The target is a DUF5615 domain-containing protein from Actinomycetota: MRFLIDEMFPPVACVRLGELGHDAVHVRDRGVEACPDQDVAAVAAREGRVLVTENVKDFAAERDLVVVCVLKSRLPAQGMGPHLADLLDGWASANSQPYVGLHWPKTSG

The starting binder was a nanobody (VHH): QLQLVESGGGLVQAGGSMRLSCAASRNISDYLIGWHRQAPGKQRELVAKIYYTRINYADSVKGRFTISRDNTKNTVYLQMNSLKVEDTAVYYCAANDFDDYEIYWGQGTQVTVSS

Predicted starting complex, target first:
């Protein structure tokens, strides 16, 4: 699956997602780190990427995005990147063609 | 736990109208509410959503469907006009809870549009 990882998550998540067979980029690798949400949304839409973010209200009005909502505090602080990648891999396996809108993967096992 | 119950579905002739209701077990004024649909053998798709004053529609229903809500009744509506056979699906109400990071789904209501 193709992902755009928002600034609140560590870029190492993209490395782990790549090892799991996904195409993941971080907002810093697209020059939209610390940019308005509309710029982040535009990159996600242009590149056909699922946006992964904690700032879910900021994207509530977006019409054409698949957004995966992850609360940073529900991930382990140590190894957050790999844990996020495993969460997203599991979600992608269950949602191979996700509907446009917001998705709320469970963080606990 | 938030509960959602859809109602108002049934059989309708093409060109007809129907109103769906989604009754919530508690106040949903701060939720993003979506109507979704799933036809047999197809993927679930977002049809309409409402968040405070912000409303969006899928292109396939724009101009024919209207989402609205009555916060005093904890209810969201989908008014469907100029119905087409391709609108035949199970319609689901979803509530996105930004505080608990959860989504709640109703059990769905069948809409069947006959030619």
């Amino acid at each position: 699956m193709r992902f755009l990882i928002d600034e609140m998550f560590p870029p190492v998540a993209c490395v782990r997602l790549g090892e799991l067979g996904h195409d993941a980029v971080h907002v810093r690798d697209r020059g939209v780190e610390a940019c308005p949400d509309q710029d982040v949304a535009a990159v996600a839409a242009r590149e056909g990427r699922v946006l992964v973010t904690e700032n879910v209200k900021d994207f509530a009005a977006e019409r054409d995005l698949v957004v995966v909502c992850v609360l940073k505090s529900r991930l382990p602080a140590q190894g957050m990147g790999p844990h996020l990648a495993d969460l997203l891999d599991g979600w992608a396996s269950a949602n191979s063609q996700p509907y446009v809108g917001l998705h709320w993967p469970k963080t606990s096992g | 736990q938030l509960q959602l119950v859809e109602s108002g579905g049934g059989l309708v002739q093409a060109g007809g109208s129907m109103r769906l209701s989604c009754a919530a077990s508690r106040n949903i004024s701060d939720y993003l509410i979506g109507w979704h649909r799933q036809a047999p053998g197809k993927q679930r798709e977002l049809v309409a959503k409402i968040y405070y004053t912000r409303i969006n529609y899928a292109d396939s229903v724009k101009g024919r469907f209207t989402i609205s809500r009555d916060n005093t009744k904890n209810t969201v509506y989908l008014q469907m006009n100029s119905l087409k056979v391709e609108d035949t699906a199970v319609y689901y109400c979803a509530a996105n809870d930004f505080d608990d990071y959860e989504i709640y789904w109703g059990q769905g209501t069948q809409v069947t549009v006959s030619s």

All structures and outcomes here were computed, so every statement about binding is a prediction from a modelled interface and not a measurement. Residues are numbered sequentially along each chain, without an antibody numbering scheme.

The site consisted mostly of loops. Binder Leu32 in CDR1 and Lys49, Tyr51 and Arg54 in CDR2 met the target loop from Ala60 to Arg63, where framework Asp59 added a salt bridge. CDR3 gathered around target Trp104, Leu102 and Leu71, with binder Phe98 also reaching the target's helical Val56 and Lys57. Binder framework residues His36 and Trp105 rested against target Tyr99.

The first candidate combined p.Glu102Arg and p.Ile103Ala in CDR3. The glutamate had only grazed target Trp104, while the isoleucine lay against it. Predicted binding was improved, and both substitutions were carried forward. Each new side chain made only marginal contact with Trp104, so added packing did not explain the gain. The charge reversal may have helped, but neither substitution was tested alone.

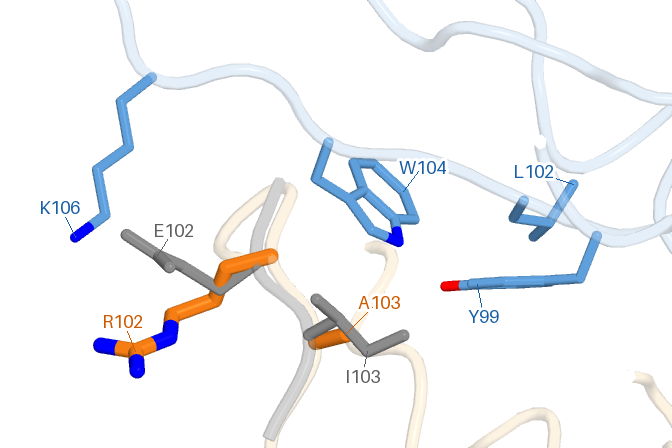
Binder p.Glu102Arg and p.Ile103Ala near target Tyr99, Leu102, Trp104 and Lys106, with old side chains gray, new ones orange and target residues blue. Dashes in these pictures mark polar contacts in a single prediction; the text counts only contacts that most of the models share.

Next came p.Asn96Asp in CDR3, where asparagine had touched target Leu102 and Trp104 and hydrogen-bonded to the latter. The substitution was expected to enhance affinity and joined the best design so far. Aspartate kept the same contacts. It has nearly the shape of asparagine, and its charged carboxylate may accept a stronger hydrogen bond from the tryptophan.

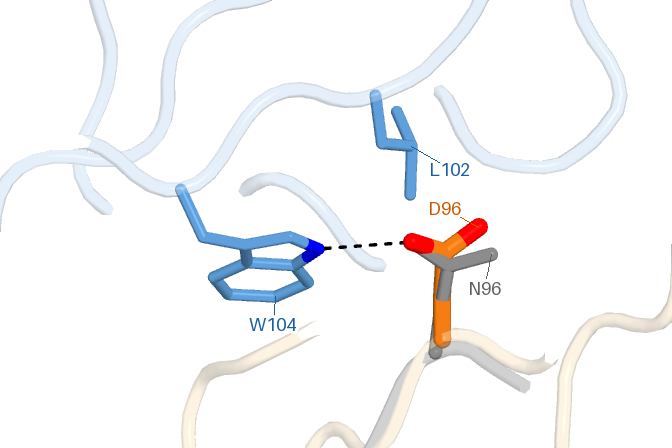
Binder p.Asn96Asp with target Leu102 and Trp104.

Another candidate paired p.Arg54Ser in CDR2 with p.Tyr101Lys in CDR3. The arginine had rested on target Ala61, and the tyrosine on target Leu71 and Trp104. Predicted binding was essentially unchanged, and the pair was not kept. Serine scarcely reached Ala61, lysine retained both of the tyrosine's partners, and binder Asp96 stopped packing against Trp104. The hydrocarbon portion of lysine could apparently stand in for a ring.

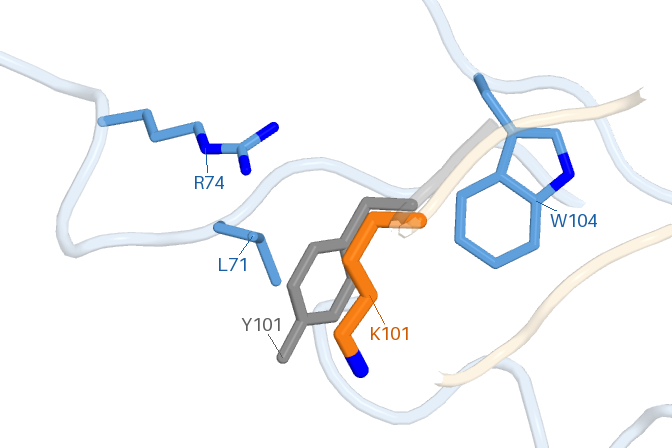
Binder p.Tyr101Lys with target Leu71, Arg74 and Trp104.

The substitutions p.Tyr101Phe and p.Arg102Glu altered the tyrosine lying on target Leu71 and Trp104 and the arginine at the edge of Trp104. The result was a predicted loss. Both new residues made the same contacts as the old, leaving the missing hydroxyl or the restored negative charge as possible causes.

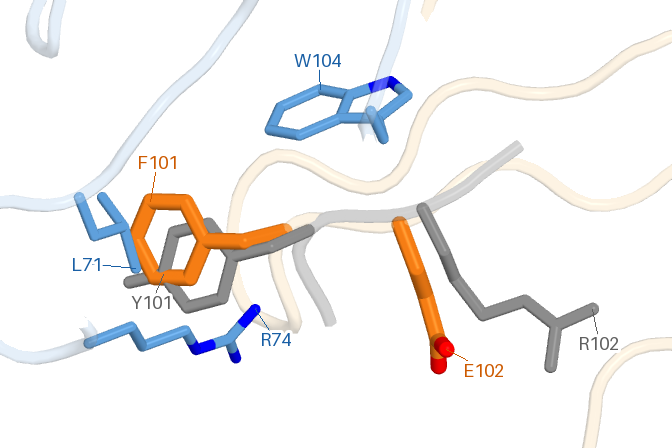
Binder p.Tyr101Phe and p.Arg102Glu with target Leu71, Arg74 and Trp104.

In the following candidate, p.Lys49Met accompanied p.Tyr101Ile. The CDR2 lysine had hydrogen-bonded to the backbone of target Ala60 and Glu62 and touched Ala61, while the tyrosine met target Leu71 and Trp104. Predicted binding was sharply reduced. Isoleucine preserved the tyrosine's contacts, but methionine, whose side chain cannot donate hydrogen bonds, only brushed Ala60. New contacts from binder Arg44 to target Tyr99 and binder Asn56 to the target Ala61 backbone did not compensate. Losing the lysine's bonds was the likelier cause, although it was not isolated.

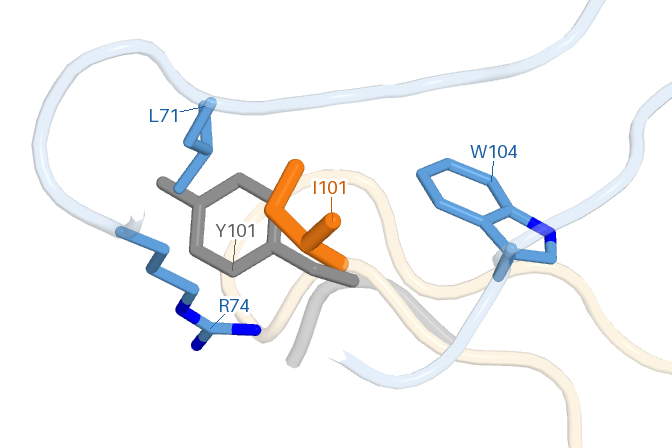
Binder p.Tyr101Ile with target Leu71, Arg74 and Trp104.

Three neighbours then changed together through p.Tyr101Phe, p.Arg102Glu and p.Ala103Pro. The tyrosine had contacted target Leu71 and Trp104, and the other two had hardly reached Trp104. This combination was predicted to be severely damaging, and no reliable binding arrangement emerged. Since the first two substitutions had cost less without it, proline probably added harm, perhaps by restricting the CDR3 backbone.

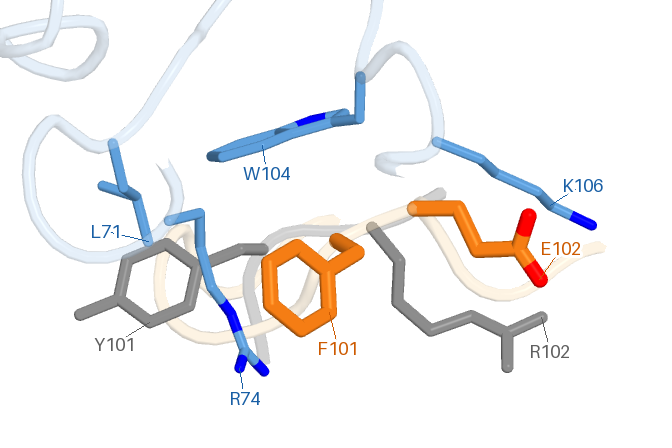
Binder p.Tyr101Phe and p.Arg102Glu with target Leu71, Arg74, Trp104 and Lys106.

On its own, p.Tyr101Asp replaced the ring beside target Leu71 and Trp104 with a short acid. It was expected to reduce affinity. Aspartate still touched both residues, while binder Asp96 lost its packing on Trp104. That packing had also disappeared in the neutral candidate containing Lys101, so a more plausible cost was placing a carboxylate against a nonpolar surface.

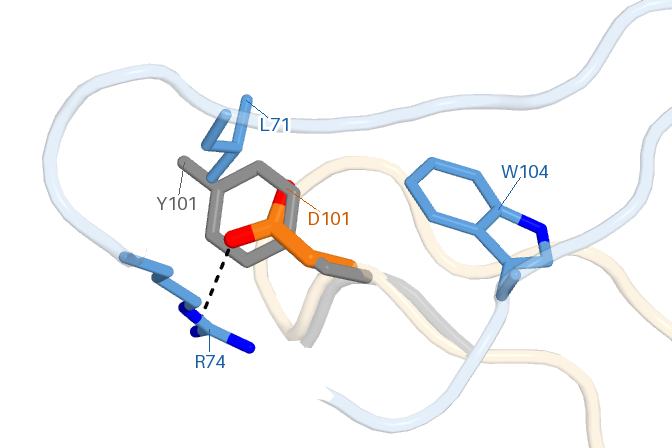
Binder p.Tyr101Asp with target Leu71, Arg74 and Trp104.

In CDR1, p.Leu32Tyr changed a residue that sat against target Ala60. A large predicted loss followed. Tyrosine touched target Ala60 and Leu102 and hydrogen-bonded to the Ala60 backbone, and binder Arg44 reached target Tyr99. However, binder Lys49 lost its backbone hydrogen bonds and binder Tyr51 lost contact with Ala60. The larger ring seems to have displaced its neighbours, showing how new contacts can come at the expense of more valuable ones.

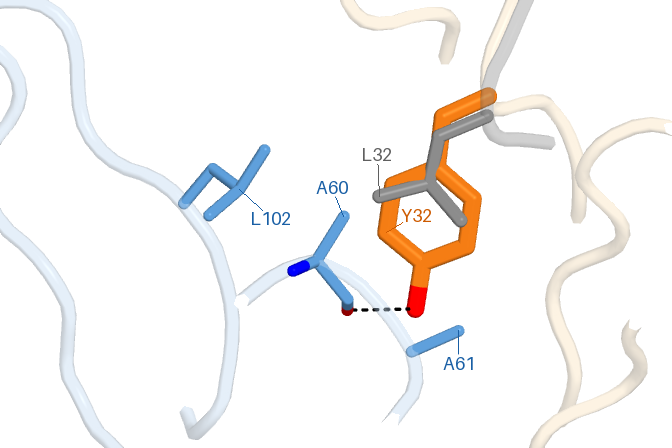
Binder p.Leu32Tyr with target Ala60, Ala61 and Leu102.

The next candidate carried p.Tyr51Ala, p.Arg54Lys and p.Asp96Asn. On the target, the tyrosine had met Ala60, the arginine Ala61, and the aspartate Leu102 and Trp104. The set was predicted to be very harmful, and the binder could not be placed with confidence. It undid the earlier gain at position 96 and removed a ring from the interface, either of which could have contributed.

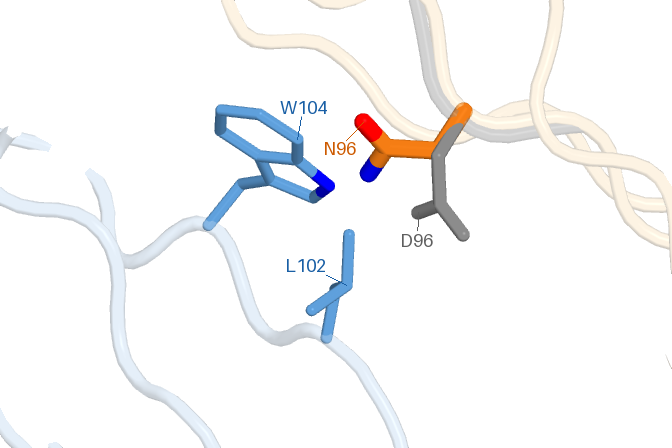
Binder p.Asp96Asn with target Leu102 and Trp104, the variant superimposed on the earlier design's pose.

Tested alone, p.Arg54Ser shortened the side chain lying on target Ala61. It was predicted to be harmless but offered no advantage, so arginine stayed. Serine made only glancing contact with Ala61, suggesting that this packing contributed little.

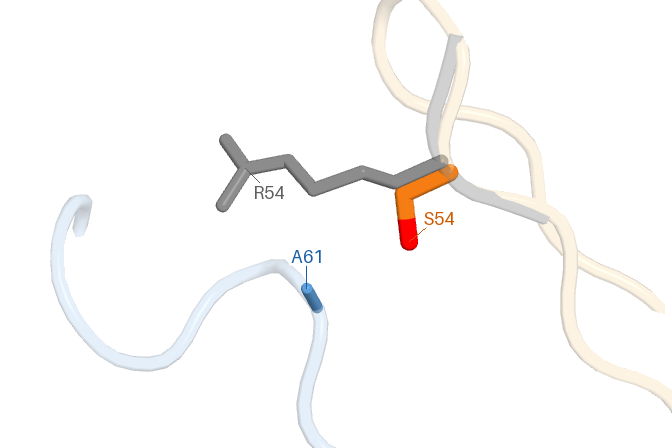
Binder p.Arg54Ser with target Ala61.

The pair p.Leu32Met and p.Ala103Tyr replaced the leucine against target Ala60 and the alanine at the fringe of target Trp104. Predicted binding was greatly reduced. There was no dependable model from which to read new contacts. A more flexible chain at position 32 or added bulk at 103 might have disturbed the fit.

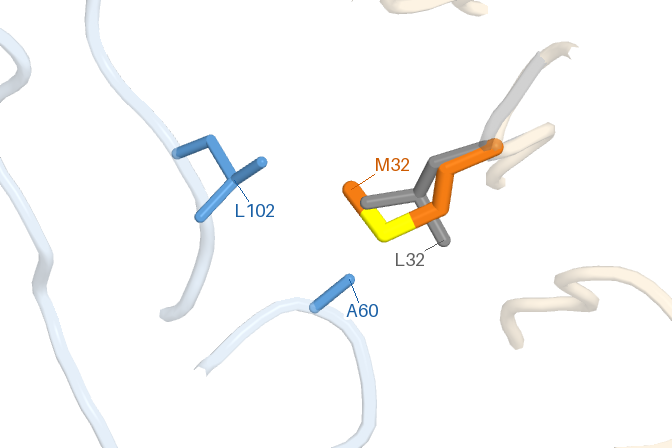
Binder p.Leu32Met with target Ala60 and Leu102, the variant superimposed on the earlier design's pose.

Two arginines were exchanged in p.Arg54Val and p.Arg102Glu, the first having rested on target Ala61 and the second having skimmed target Trp104. The candidate was predicted to be damaging. Valine maintained the Ala61 contact, and glutamate lightly touched target Trp104 and Lys106. Because position 54 had tolerated serine, suspicion again fell on the glutamate.

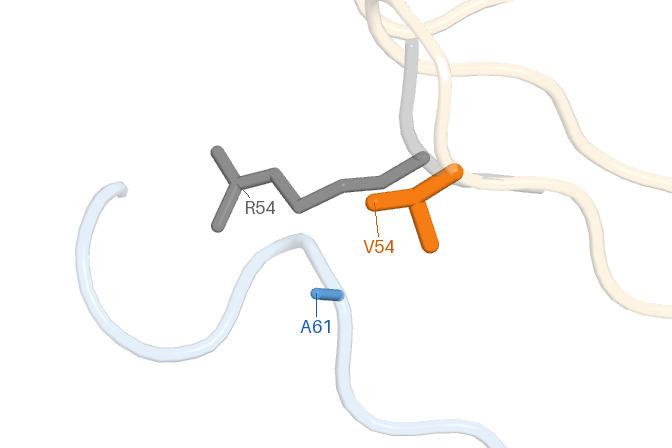
Binder p.Arg54Val with target Ala61.

The single substitution p.Tyr101Lys revisited the ring on target Leu71 and Trp104. It was predicted to be tolerated, leaving the best design so far as it was. Lysine contacted both residues. Unlike aspartate, it is long enough to offer a nonpolar stem while plausibly keeping its charge in water.

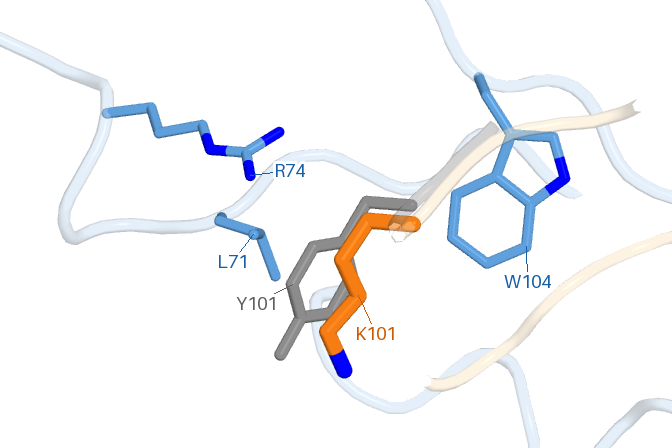
Binder p.Tyr101Lys with target Leu71, Arg74 and Trp104.

Another candidate joined p.Tyr52Arg in CDR2 to p.Asp96Phe. The tyrosine had no consistent target partner, whereas the aspartate touched target Leu102 and hydrogen-bonded to target Trp104. Affinity was expected to fall steeply, and the modelled complex was too uncertain to interpret. Phenylalanine adds bulk and cannot replace that hydrogen bond, which makes it a likely cause, though the arginine could not be excluded.

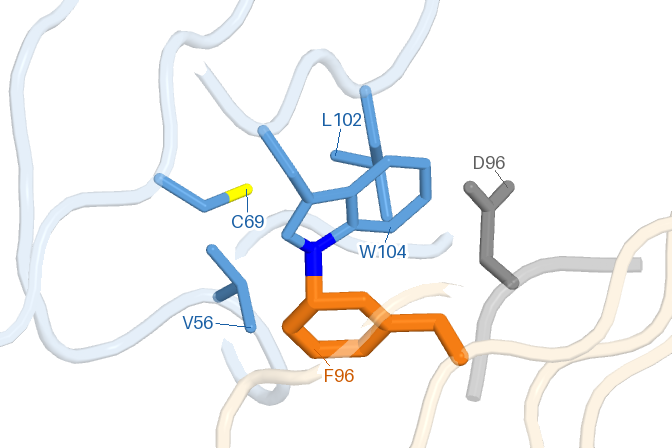
Binder p.Asp96Phe with target Val56, Cys69, Leu102 and Trp104.

The substitutions p.Tyr31Met, p.Arg54Lys and p.Tyr101Lys spanned all three CDRs. Binder Tyr31 had made no lasting target contact, while the other two had met target Ala61, and target Leu71 and Trp104, respectively. The combination was predicted to be advantageous and became the best design so far. Methionine also lacked a steady partner, both lysines kept their predecessors' contacts, and binder Asp96 lost its packing on Trp104. These contacts did not explain the gain. Lys101 alone had been neutral, which pointed to the other substitutions or a joint effect.

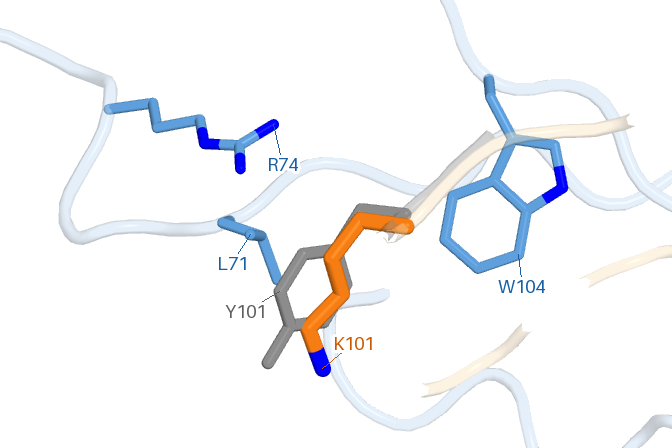
Binder p.Tyr101Lys with target Leu71, Arg74 and Trp104.

On that background, p.Phe98Pro changed a CDR3 ring that spanned target Val56, Lys57, Leu102 and Trp104. The predicted loss was large. Proline retained only Lys57, and a new salt bridge from binder Asp99 to that lysine did not make up the difference. The ring probably served as a hydrophobic anchor, and proline may also have distorted the loop.

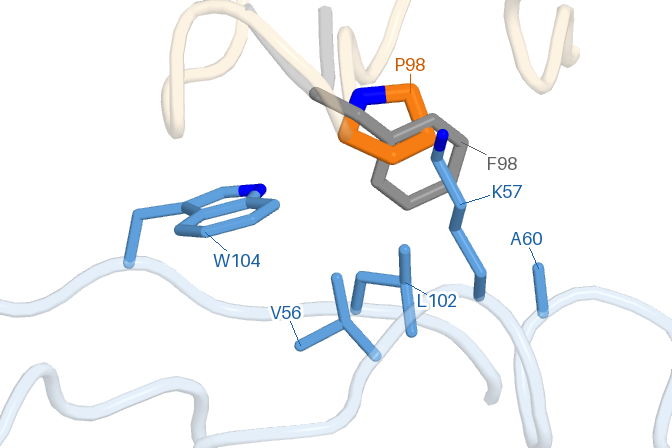
Binder p.Phe98Pro with target Val56, Lys57, Ala60, Leu102 and Trp104.

With p.Lys101Phe and p.Arg102Glu, a candidate replaced the lysine against target Leu71 and Trp104 and the arginine bordering Trp104. Predicted binding was reduced. Phenylalanine kept both partners and added target Arg74, while glutamate remained peripheral. Every candidate restoring binder Glu102 had fared worse, consistent with a charge effect, although that substitution always came with others.

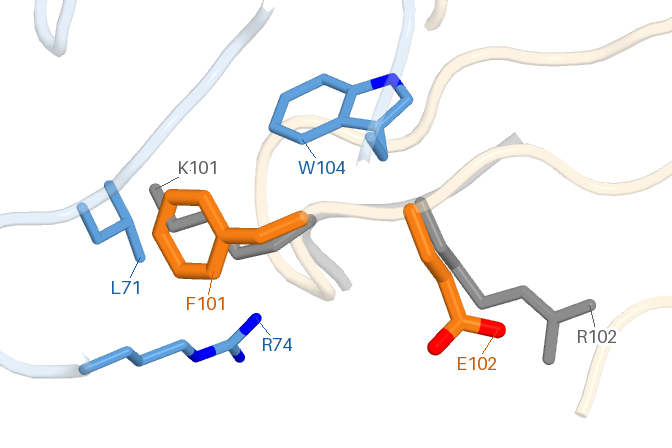
Binder p.Lys101Phe and p.Arg102Glu with target Leu71, Arg74 and Trp104.

The best design overall carried p.Tyr31Met, p.Arg54Lys, p.Asn96Asp, p.Tyr101Lys, p.Glu102Arg and p.Ile103Ala. Its interface was modelled with confidence, and its predicted binding was greatly improved over the start.

Its sequence was: QLQLVESGGGLVQAGGSMRLSCAASRNISDMLIGWHRQAPGKQRELVAKIYYTKINYADSVKGRFTISRDNTKNTVYLQMNSLKVEDTAVYYCAADDFDDKRAYWGQGTQVTVSS

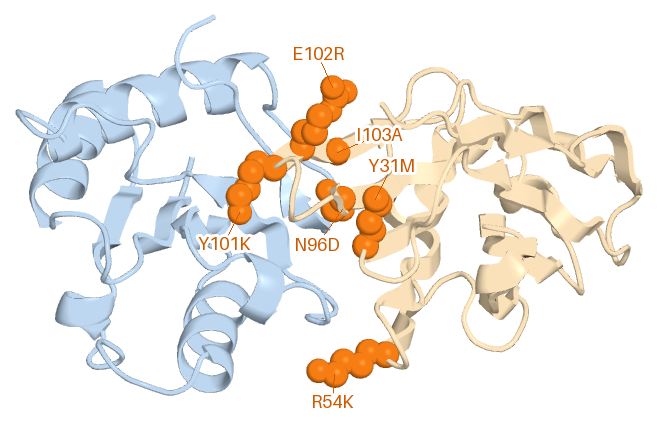
The whole final complex, with the target pale blue, the binder pale orange and side chains that differ from the start as orange spheres.

Against this target, the predictions favor a binder that holds both the patch around Trp104 and the loop beginning at Ala60, with framework support at target Tyr99. At the patch, they favor a hydrophobic ring at binder position 98 and a small hydrogen-bond acceptor at 96, preferably aspartate. At the loop, they favor keeping binder Lys49 to bond with the backbone, flanked by Tyr51 and a leucine-sized residue at 32. Binder position 54 appears permissive, 101 accepts tyrosine or lysine, and arginine followed by alanine suits 102 and 103. They disfavor a bulky ring at 32, aspartate at 101 and proline at 98, and, on the evidence of combined substitutions, phenylalanine at 96, glutamate at 102 and proline at 103.